The target is an SH3 domain-containing protein from Enterobacterales.

Target sequence: MRNIVLALTLSVSTAPFAATLQSGVYEELQLAVSPSGEVTGYYSETMGVGVTRNCAFALAGNVSQNGEAEISSWSSDVLPGHLSATADGVTLKIANGQSHDGCMNVMVPQINEGIALSKTQSTQWISLAEVVDDRVYLSSTPDASTRRKAWIVKDDVVGVLKTGQGWTQIQFISEAGKSTTGWVNSKSIKPLTPPAG

Starting nanobody, numbered sequentially like the target: QVQLVESGGGLVQAGGSLRLSCAASGRTDGIKYMGWFRQAPGKEREFVAVVWWSTGITDYAHSVKGRFTISRDNAKNTVYLQMNSLKPEDTAVYYCAVKLRDPDLRSARYWGQGTQVTVSS

Modelled complex:
């Protein structure tokens, strides 16, 4: 009398989730990805305290079927580029990317083939926008009567959270990583769009 | 938050060699890369060489490739630039740079004070 118990072990393989492009702060890069796959971004890096020359450029594109994005990047000239997600951030590739205004001073050549940027903050941005008025106070509701003391200034880049009825809810993240959220008149901001060719 | 101490600059005849070093101190956890940039009179600062800290992968400006070698000592948080076959065109102030991963900052790049390299013809 022998009982033979055959133990069948099932191996369940878990496929890794493909990384997706997500809105957030990625070191010097602020990135917005809309629910429809529209991409806007703003890269900004200073040379240091007391130095006024900046390496800064905007980017825009769309997520393709493979989950990556072909982008246009610009400061003066438009340079084509590519964004892809990684497990902990993004890879930003801009051929000749060191030639963006001020960027020869700080950029390494890896921008040309892809530089890794780690995600430092998650956000719910649907786009990025630029402040057009010299000083714009934030409101706690979409109503001028709820104006707070916090403000943003011309050329600041902000993340757009939602829009409605002449007001836009924005989030500003300072160089030190401090977040401030509030409502602004939608006329006080404009979308990041590539210059006409 | 990070301090960079550079040494090794000086005057040298064309064809000669110099070795620069740069030690990072202070908050040095999470170094992404260290490298060298240079600025000649009347020109913008430009990339010279970089070493990625975790992998040791290096890259060079085209104008110095084959003549300059960057290396690192991770234990000392120090980067070196061996400059051989120096030319008068290499005359510049050489700046050490460090890039950190810092979850509290959008950008964590720091510069040394610069060291003068002068190559006489």
């Amino acid at each position: 009398m022998r009982n033979i118990v055959l133990a069948l072990t099932l191996s369940v393989s878990t496929a890794p989730f493909a990384a997706t492009l997500q809105s957030g702060v990625y070191e010097e890069l602020q990135l917005a990805v809309s629910p429809s796959g529209e991409v806007t971004g703003y890269y900004s890096e200073t040379m240091g305290v007391g130095v006024t020359r900046n390496c800064a450029f905007a980017l825009a594109g769309n997520v393709s079927q493979n989950g990556e994005a072909e982008i246009s990047s610009w400061s003066s000239d438009v340079l084509p580029g590519h964004l892809s997600a990684t497990a902990d951030g993004v890879t930003l590739k801009i051929a000749n990317g060191q030639s963006h205004d001020g960027c020869m001073n700080v950029m390494v050549p890896q921008i040309n083939e892809g530089i890794a940027l780690s995600k430092t903050q998650s956000t719910q941005w649907i786009s990025l926008a630029e402040v057009v008025d010299d000083r714009v106070y934030l409101s706690s509701t979409p109503d001028a009567s709820t104006r707070r003391k916090a403000w943003i200034v011309k050329d600041d880049v902000v993340g757009v959270l939602k829009t409605g009825q002449g007001w836009t809810q924005i989030q500003f993240i300072s160089e030190a990583g401090k977040s401030t959220t509030g409502w602004v008149n939608s006329k006080s901001i404009k979308p990041l769009t590539p210059p006409a060719g | 938050q990070v301090q960079l101490v550079e040494s090794g600059g000086g005057l040298v005849q064309a064809g000669g060699s110099l070795r620069l070093s740069c030690a990072a101190s202070g908050r040095t956890d999470g170094i992404k890369y260290m490298g060298w940039f240079r600025q000649a009179p009347g020109k913008e600062r430009e990339f010279v060489a970089v070493v990625w800290w975790s992998t040791g992968i290096t890259d060079y400006a085209h104008s110095v490739k084959g003549r300059f070698t960057i290396s690192r000592d991770n234990a000392k948080n120090t980067v070196y630039l061996q400059m051989n076959s120096l030319k008068p065109e290499d005359t510049a102030v050489y700046y050490c740079a460090v890039k950190l991963r810092d979850p509290d900052l959008r950008s964590a790049r720091y510069w040394g004070q610069g060291t003068q390299v002068t190559v006489s013809s």

All structures and binding effects here come from computational prediction, not measurement.

## Mutant 1

The first mutation takes the binder's lysine 99, in CDR3, to histidine. The lysine forms salt bridges with target Glu28 and Glu45. This mutant is predicted to bind much worse than the starting design, which remains the baseline. His99 only hydrogen bonds to Glu28, and binder Ser107 loses its hold on that residue. A short, mostly neutral side chain probably cannot serve this acidic patch.

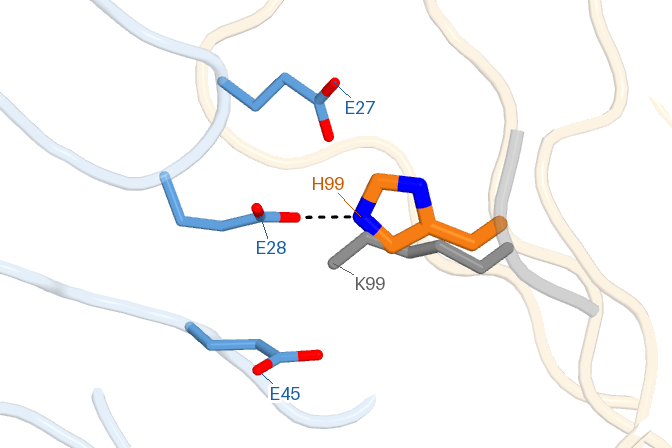
Lysine 99 to histidine near target Glu27, Glu28 and Glu45, with the old side chain gray, the new one orange and target residues blue. Only one of the repeated predictions is pictured each time, with dashes for its possible hydrogen bonds; some don't hold up in repeat predictions, and the text doesn't count them.

## Mutant 2

In CDR2, tryptophan 52 goes to tyrosine. The tryptophan rests against target Gln110 and Ile115. Predicted binding is worse, so the baseline stands. Tyr52 touches and hydrogen bonds to Gln110 but misses Ile115, and binder Lys99 loses its salt bridge to target Glu45. The smaller ring likely covers less of the hydrophobic surface.

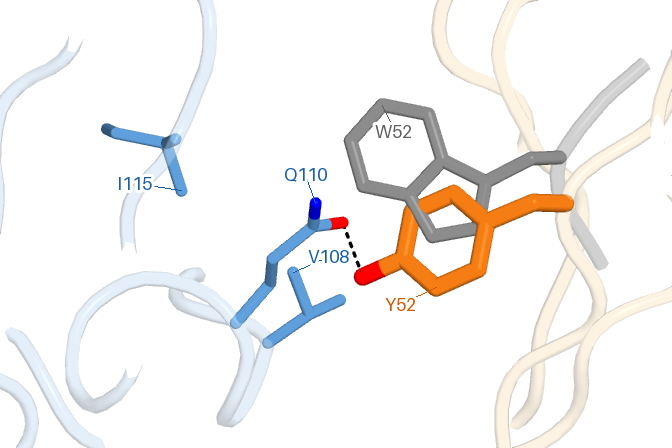
Tryptophan 52 to tyrosine, with target Val108, Gln110 and Ile115.

## Mutant 3

Aspartate 59 in CDR2, which contacts target Pro109 and hydrogen bonds to Gln110, becomes glutamate. The mutant is predicted to bind worse and is set aside. Glu59 still touches Pro109, but loses the hydrogen bond and brings its negative charge close to target Glu113, where repulsion is likely.

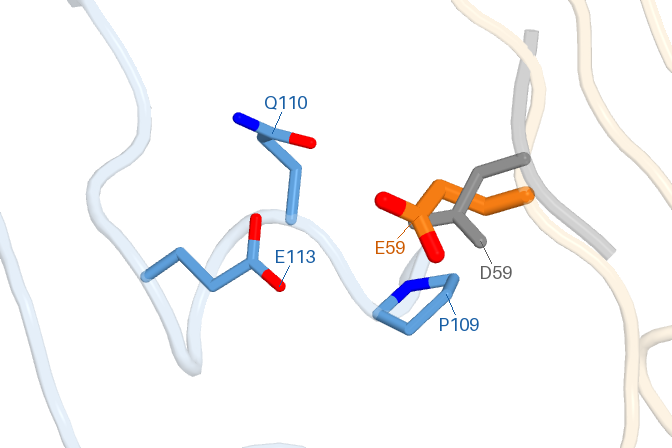
Aspartate 59 to glutamate, with target Pro109, Gln110 and Glu113.

## Mutant 4

The same aspartate 59, beside target Pro109 and Gln110, goes to threonine. This one is predicted to bind better and becomes the baseline. Thr59 keeps the hydrogen bond to Gln110 without carrying a charge, which may suit a site near target Glu113.

Elsewhere, binder Arg45 gains a hydrogen bond to the backbone of target Asn105, and binder Glu46 meets Met104. Binder Lys99 trades Glu45 for Glu27, while Trp52 slips off Ile115.

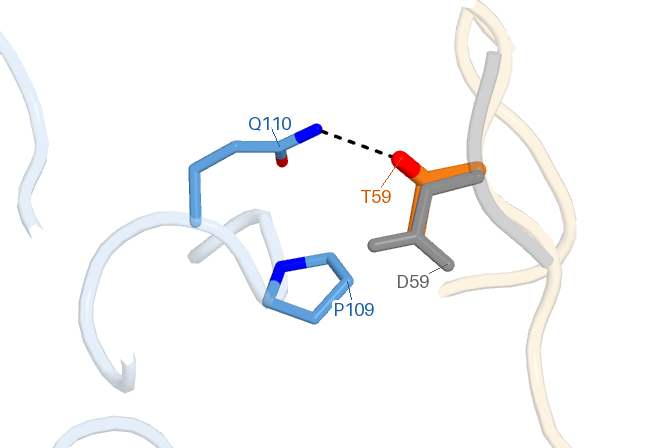
Aspartate 59 to threonine, with target Pro109 and Gln110.

## Mutant 5

Two binder mutations come together: threonine 59 back to aspartate, and alanine 108 to lysine in CDR3. The threonine hydrogen bonds to target Gln110, and the alanine only grazes Glu28. The pair is predicted to bind much worse and is dropped. No reliable complex emerges. Since the mutant differs from the starting design only by Lys108, that residue is the likely main cause, perhaps through its bulk.

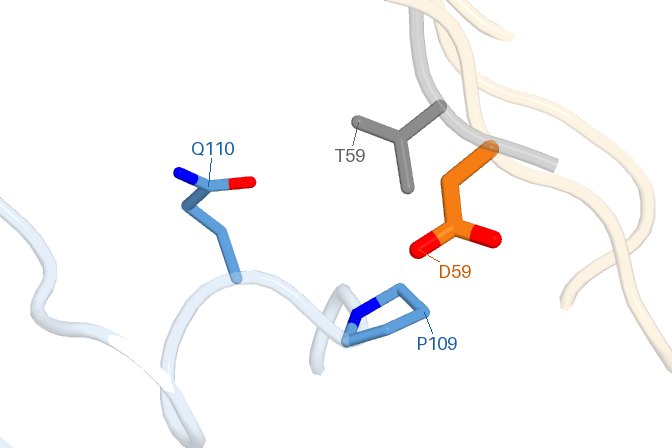
Threonine 59 to aspartate, with target Pro109 and Gln110.

## Mutant 6

Arginine 106 in CDR3 becomes glycine. In the baseline it lies against target Val25, Gln30 and Glu175, and its backbone hydrogen bonds to those of Glu28 and Glu175. Predicted binding is far worse, and the arginine stays. The model cannot place this mutant with confidence. Glycine removes the side-chain contacts and probably loosens a backbone that needs to stay in register.

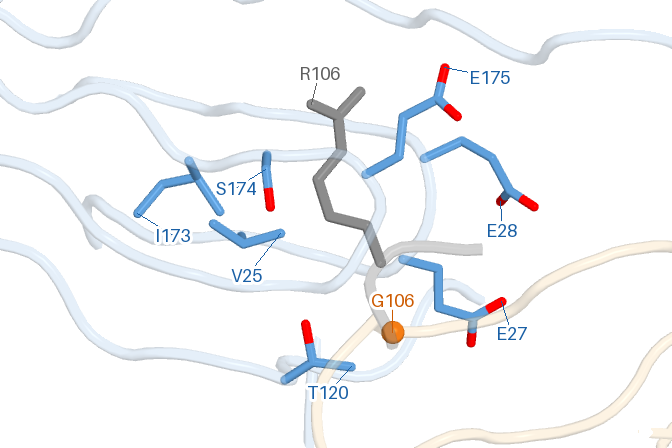
Arginine 106 to glycine, overlaid on the baseline pose, with target residues including Val25, Glu28 and Glu175.

## Mutant 7

In CDR1, lysine 32 goes to tyrosine. The lysine makes a salt bridge with target Glu27 and a hydrogen bond to the backbone of Ala116. The mutant is predicted to bind much worse and is not kept. Its docking is uncertain, but a bulky, neutral ring seems a poor substitute for the slender, charged lysine.

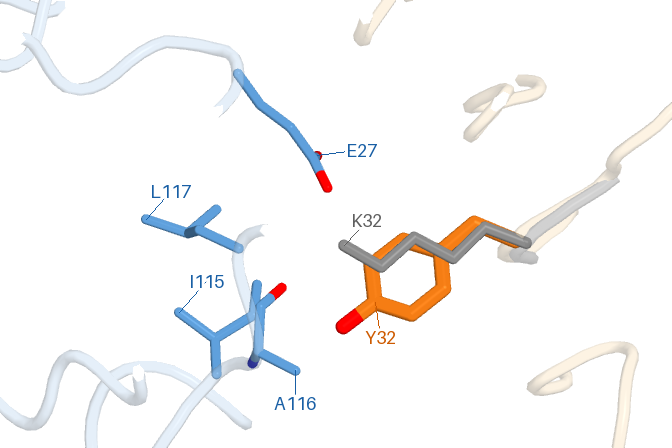
Lysine 32 to tyrosine, overlaid on the baseline pose, with target Glu27, Ile115, Ala116 and Leu117.

## Mutant 8

Lysine 32, the partner of target Glu27 and Ala116, now goes to arginine. Much worse binding is predicted, leaving the baseline unchanged. Arg32 reproduces the lysine's interactions, so local contacts do not explain the drop. Farther away, binder Arg45 loses a hydrogen bond to target Asn105 and binder Glu46 leaves Met104, while Arg106 gains a hydrogen bond to Gln30. The larger charged group may shift how the nanobody sits.

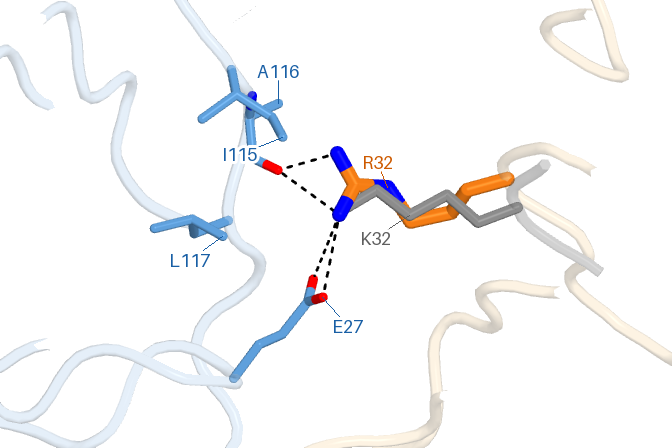
Lysine 32 to arginine, with target Glu27, Ile115, Ala116 and Leu117.

## Mutant 9

Tyrosine 33 in CDR1, which sits against target Val108, becomes leucine. This mutant is predicted to bind far worse and is discarded. No dependable binding geometry is found. Leucine is hydrophobic too, so the ring's size or flat shape may be what matters.

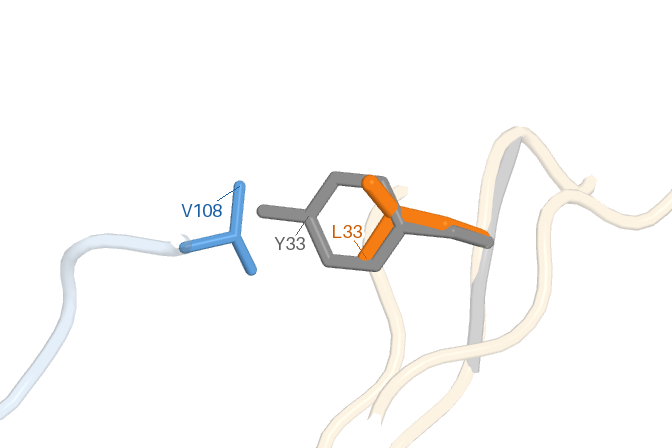
Leucine in place of tyrosine 33, overlaid on the baseline pose, with target Val108.

## Mutant 10

Here the binder takes tyrosine 33 to aspartate and arginine 106 to leucine. The tyrosine covers target Val108, and the arginine contacts Val25, Glu28, Gln30 and Glu175. Predicted binding is much worse, and neither mutation is kept. The complex is too uncertain to read. Each position has already proved sensitive alone, so either mutation could be responsible.

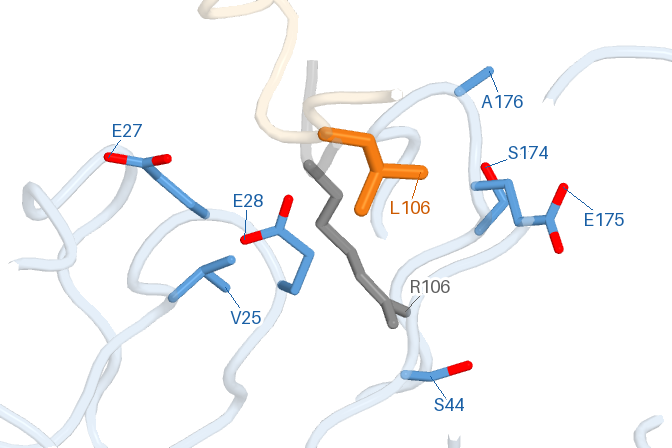
Arginine 106 to leucine, with target residues including Val25, Glu28 and Glu175.

## Mutant 11

Within CDR3, aspartate 104 goes to proline and arginine 109 to threonine. The aspartate only brushes target Ala176 and Gly177. The arginine forms a salt bridge with Glu45, touches Val106 and hydrogen bonds to its backbone. The double mutant is predicted to bind better and takes over as the baseline.

Pro104 remains at the margin, and Thr109 hydrogen bonds to target Glu45. Binder Lys99 switches back from Glu27 to Glu45, and Trp52 regains Ile115. Proline may stiffen the loop, and threonine may leave Lys99 more room, but their effects cannot be separated.

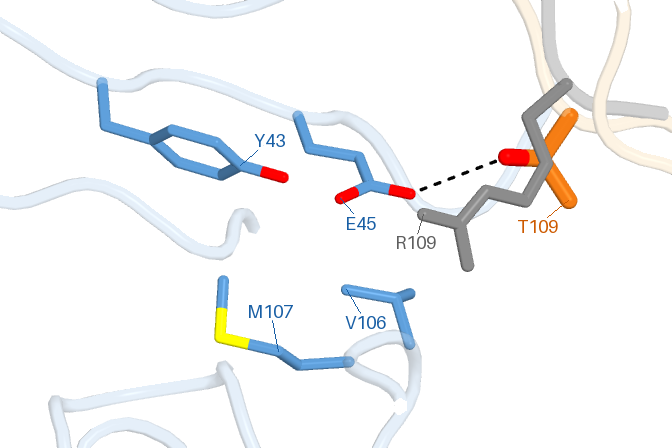
Arginine 109 to threonine, with target Tyr43, Glu45, Val106 and Met107.

## Mutant 12

Tryptophan 52 to tyrosine is tried on the new baseline, where the tryptophan contacts target Gln110 and Ile115. Again the prediction is for worse binding, so tryptophan stays. Tyr52 reaches only Gln110, and despite new CDR3 contacts with target Glu27, those with Met107 and Val25 are lost elsewhere. The repeated result suggests that the larger ring fits better here.

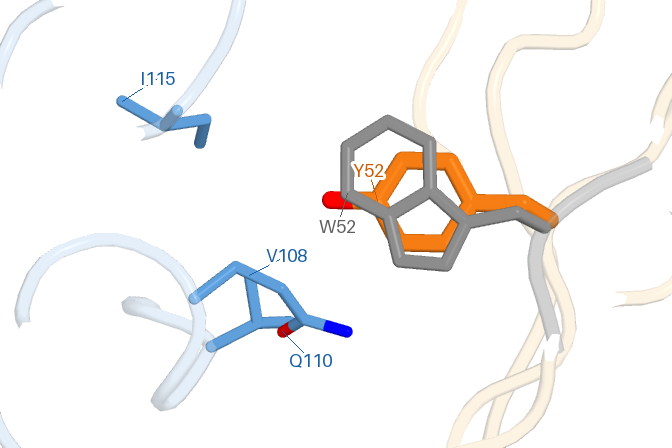
Tryptophan 52 to tyrosine, with target Val108, Gln110 and Ile115.

## Mutant 13

Serine 107 in CDR3, which leans on target Glu28, becomes asparagine. The mutant is predicted to bind about as well as the baseline, which is retained. Asn107 instead touches target Ser44 and Glu175, and the backbones of binder residues 107 and 109 hydrogen bond to that of Thr46. The loop appears to trade one arrangement for another of similar worth.

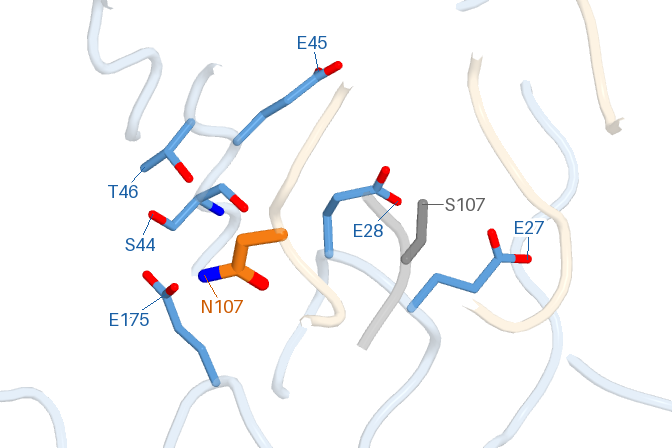
Serine 107 to asparagine, with the old binder overlaid on the new pose, near target Glu28, Ser44, Thr46 and Glu175.

## Mutant 14

Tyrosine 33 goes to arginine, together with leucine 105 to isoleucine in CDR3. These binder residues touch target Val108 and Ala176, respectively. Far worse binding is predicted, and the baseline holds. No trustworthy pose results. Losing the tyrosine ring is a plausible cause, given mutant 9, though Ile105 may contribute.

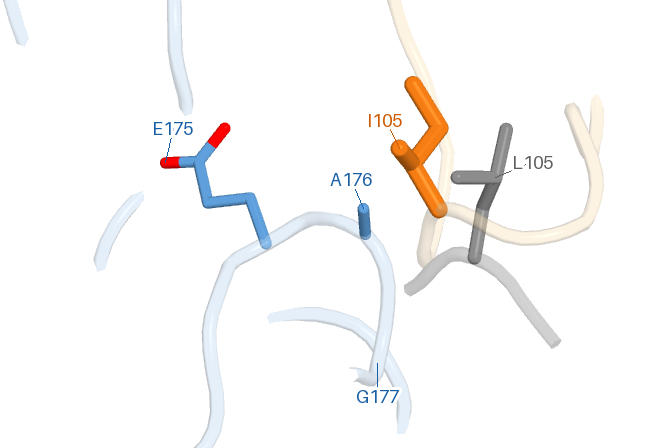
Leucine 105 to isoleucine, with target Glu175, Ala176 and Gly177.

## Mutant 15

Arginine 101 in CDR3 becomes isoleucine. The arginine makes a salt bridge with target Glu27 and a hydrogen bond to Ser118. This mutant is predicted to bind better and is the new baseline. Ile101 nestles against those same residues, while binder Pro103 gains contact with target Thr120 and binder Arg106 with Ile173. A compact side chain may let the loop settle closer, and binder Lys32 still offers Glu27 a positive partner.

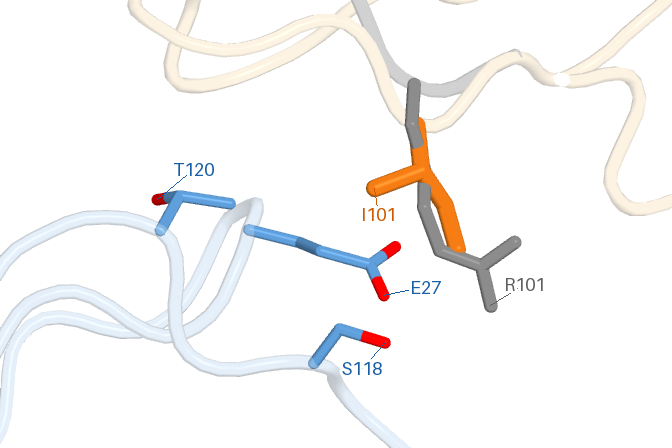
Arginine 101 to isoleucine, with target Glu27, Ser118 and Thr120.

## Mutant 16

The binder's tyrosine 33, still against target Val108, goes to valine. The mutant is predicted to bind much worse and is not carried forward. As with every replacement tried here, the pose is unreliable. The ring probably fills space or supports nearby loops in a way these side chains cannot.

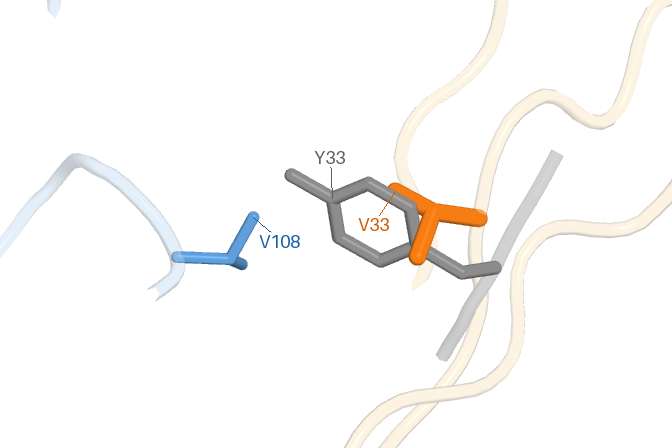
Tyrosine 33 to valine, with target Val108.

## Mutant 17

Threonine 59 goes to asparagine and arginine 106 to lysine. The threonine touches target Pro109 and hydrogen bonds to Gln110. The arginine lies along Val25 and Ile173 to Glu175, with backbone hydrogen bonds to Glu28 and Glu175. Predicted binding is essentially unchanged, and the baseline stays.

Asn59 keeps the bond to Gln110. Lys106 preserves the backbone pairing and most of the packing, and hydrogen bonds to target Gln30 and the Ile173 backbone in place of Ser174. Both mutations retain the original chemistry, which likely explains the tolerance.

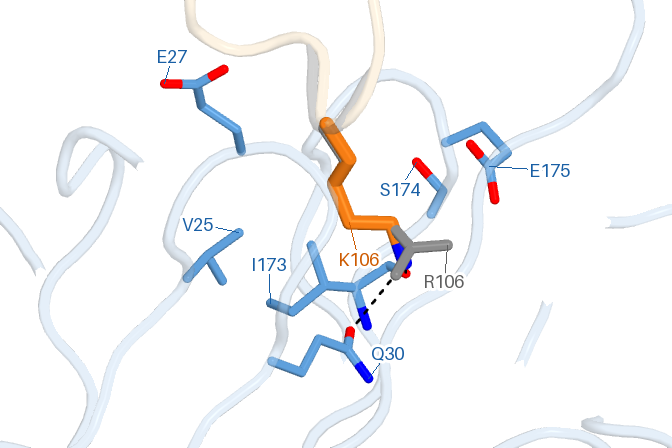
Arginine 106 to lysine, with target residues including Val25, Gln30, Ile173 and Glu175.

## Mutant 18

In CDR3, proline 103 goes to glutamate and leucine 105 to tyrosine. They rest on target Thr120 and Ala176, respectively. The pair is predicted to bind worse and is dropped. Glu103 hardly reaches Thr120, and Tyr105 moves to Gly177. Binder Ser107 gains target Glu27, but Ile101 loses Ser118 and Arg106 loses Val25. The loop seems less well seated, though neither mutation can be singled out.

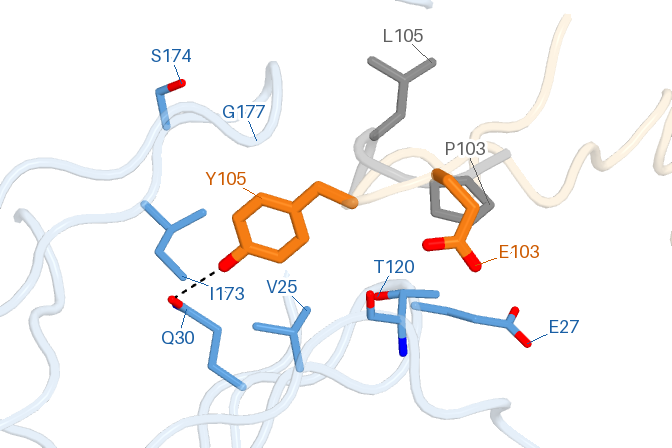
Proline 103 to glutamate and leucine 105 to tyrosine, with target residues including Thr120 and Gly177.

## What the predictions favor

The best design is mutant 15, which carries aspartate 59 to threonine, arginine 101 to isoleucine, aspartate 104 to proline and arginine 109 to threonine. Its complex is modelled confidently, and it is predicted to bind much better than the start.

Final sequence: QVQLVESGGGLVQAGGSLRLSCAASGRTDGIKYMGWFRQAPGKEREFVAVVWWSTGITTYAHSVKGRFTISRDNAKNTVYLQMNSLKPEDTAVYYCAVKLIDPPLRSATYWGQGTQVTVSS

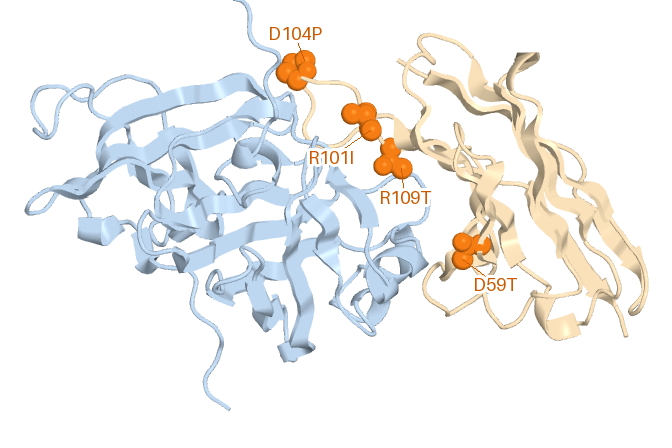
The final complex, with the target pale blue, the binder pale orange and side chains that differ from the start as orange spheres.

The predictions favor lysines at binder positions 32 and 99, facing the target's acidic Glu27, Glu28 and Glu45. They also favor Tyr33 on target Val108 and Trp52 across Gln110 and Ile115. Binder Phe37, Arg45, Phe47 and Val50, never mutated here, help cover the target from Asn105 to Pro109.

Position 106 suits a long, basic side chain, with its backbone paired to target Glu28 and Glu175. Position 59 suits a small, neutral hydrogen-bonding residue for Gln110. Elsewhere in CDR3, the models favor nonpolar Ile101, Pro103 and Leu105, and the combination of Pro104 with Thr109.

They disfavor negative charge at binder position 59, a smaller ring at 52, glycine at 106 and loss of the ring at 33. Positive charge is not a general remedy on this acidic surface: arginine at 32 and lysine at 108 both fare poorly in the models, and isoleucine outperforms arginine at 101.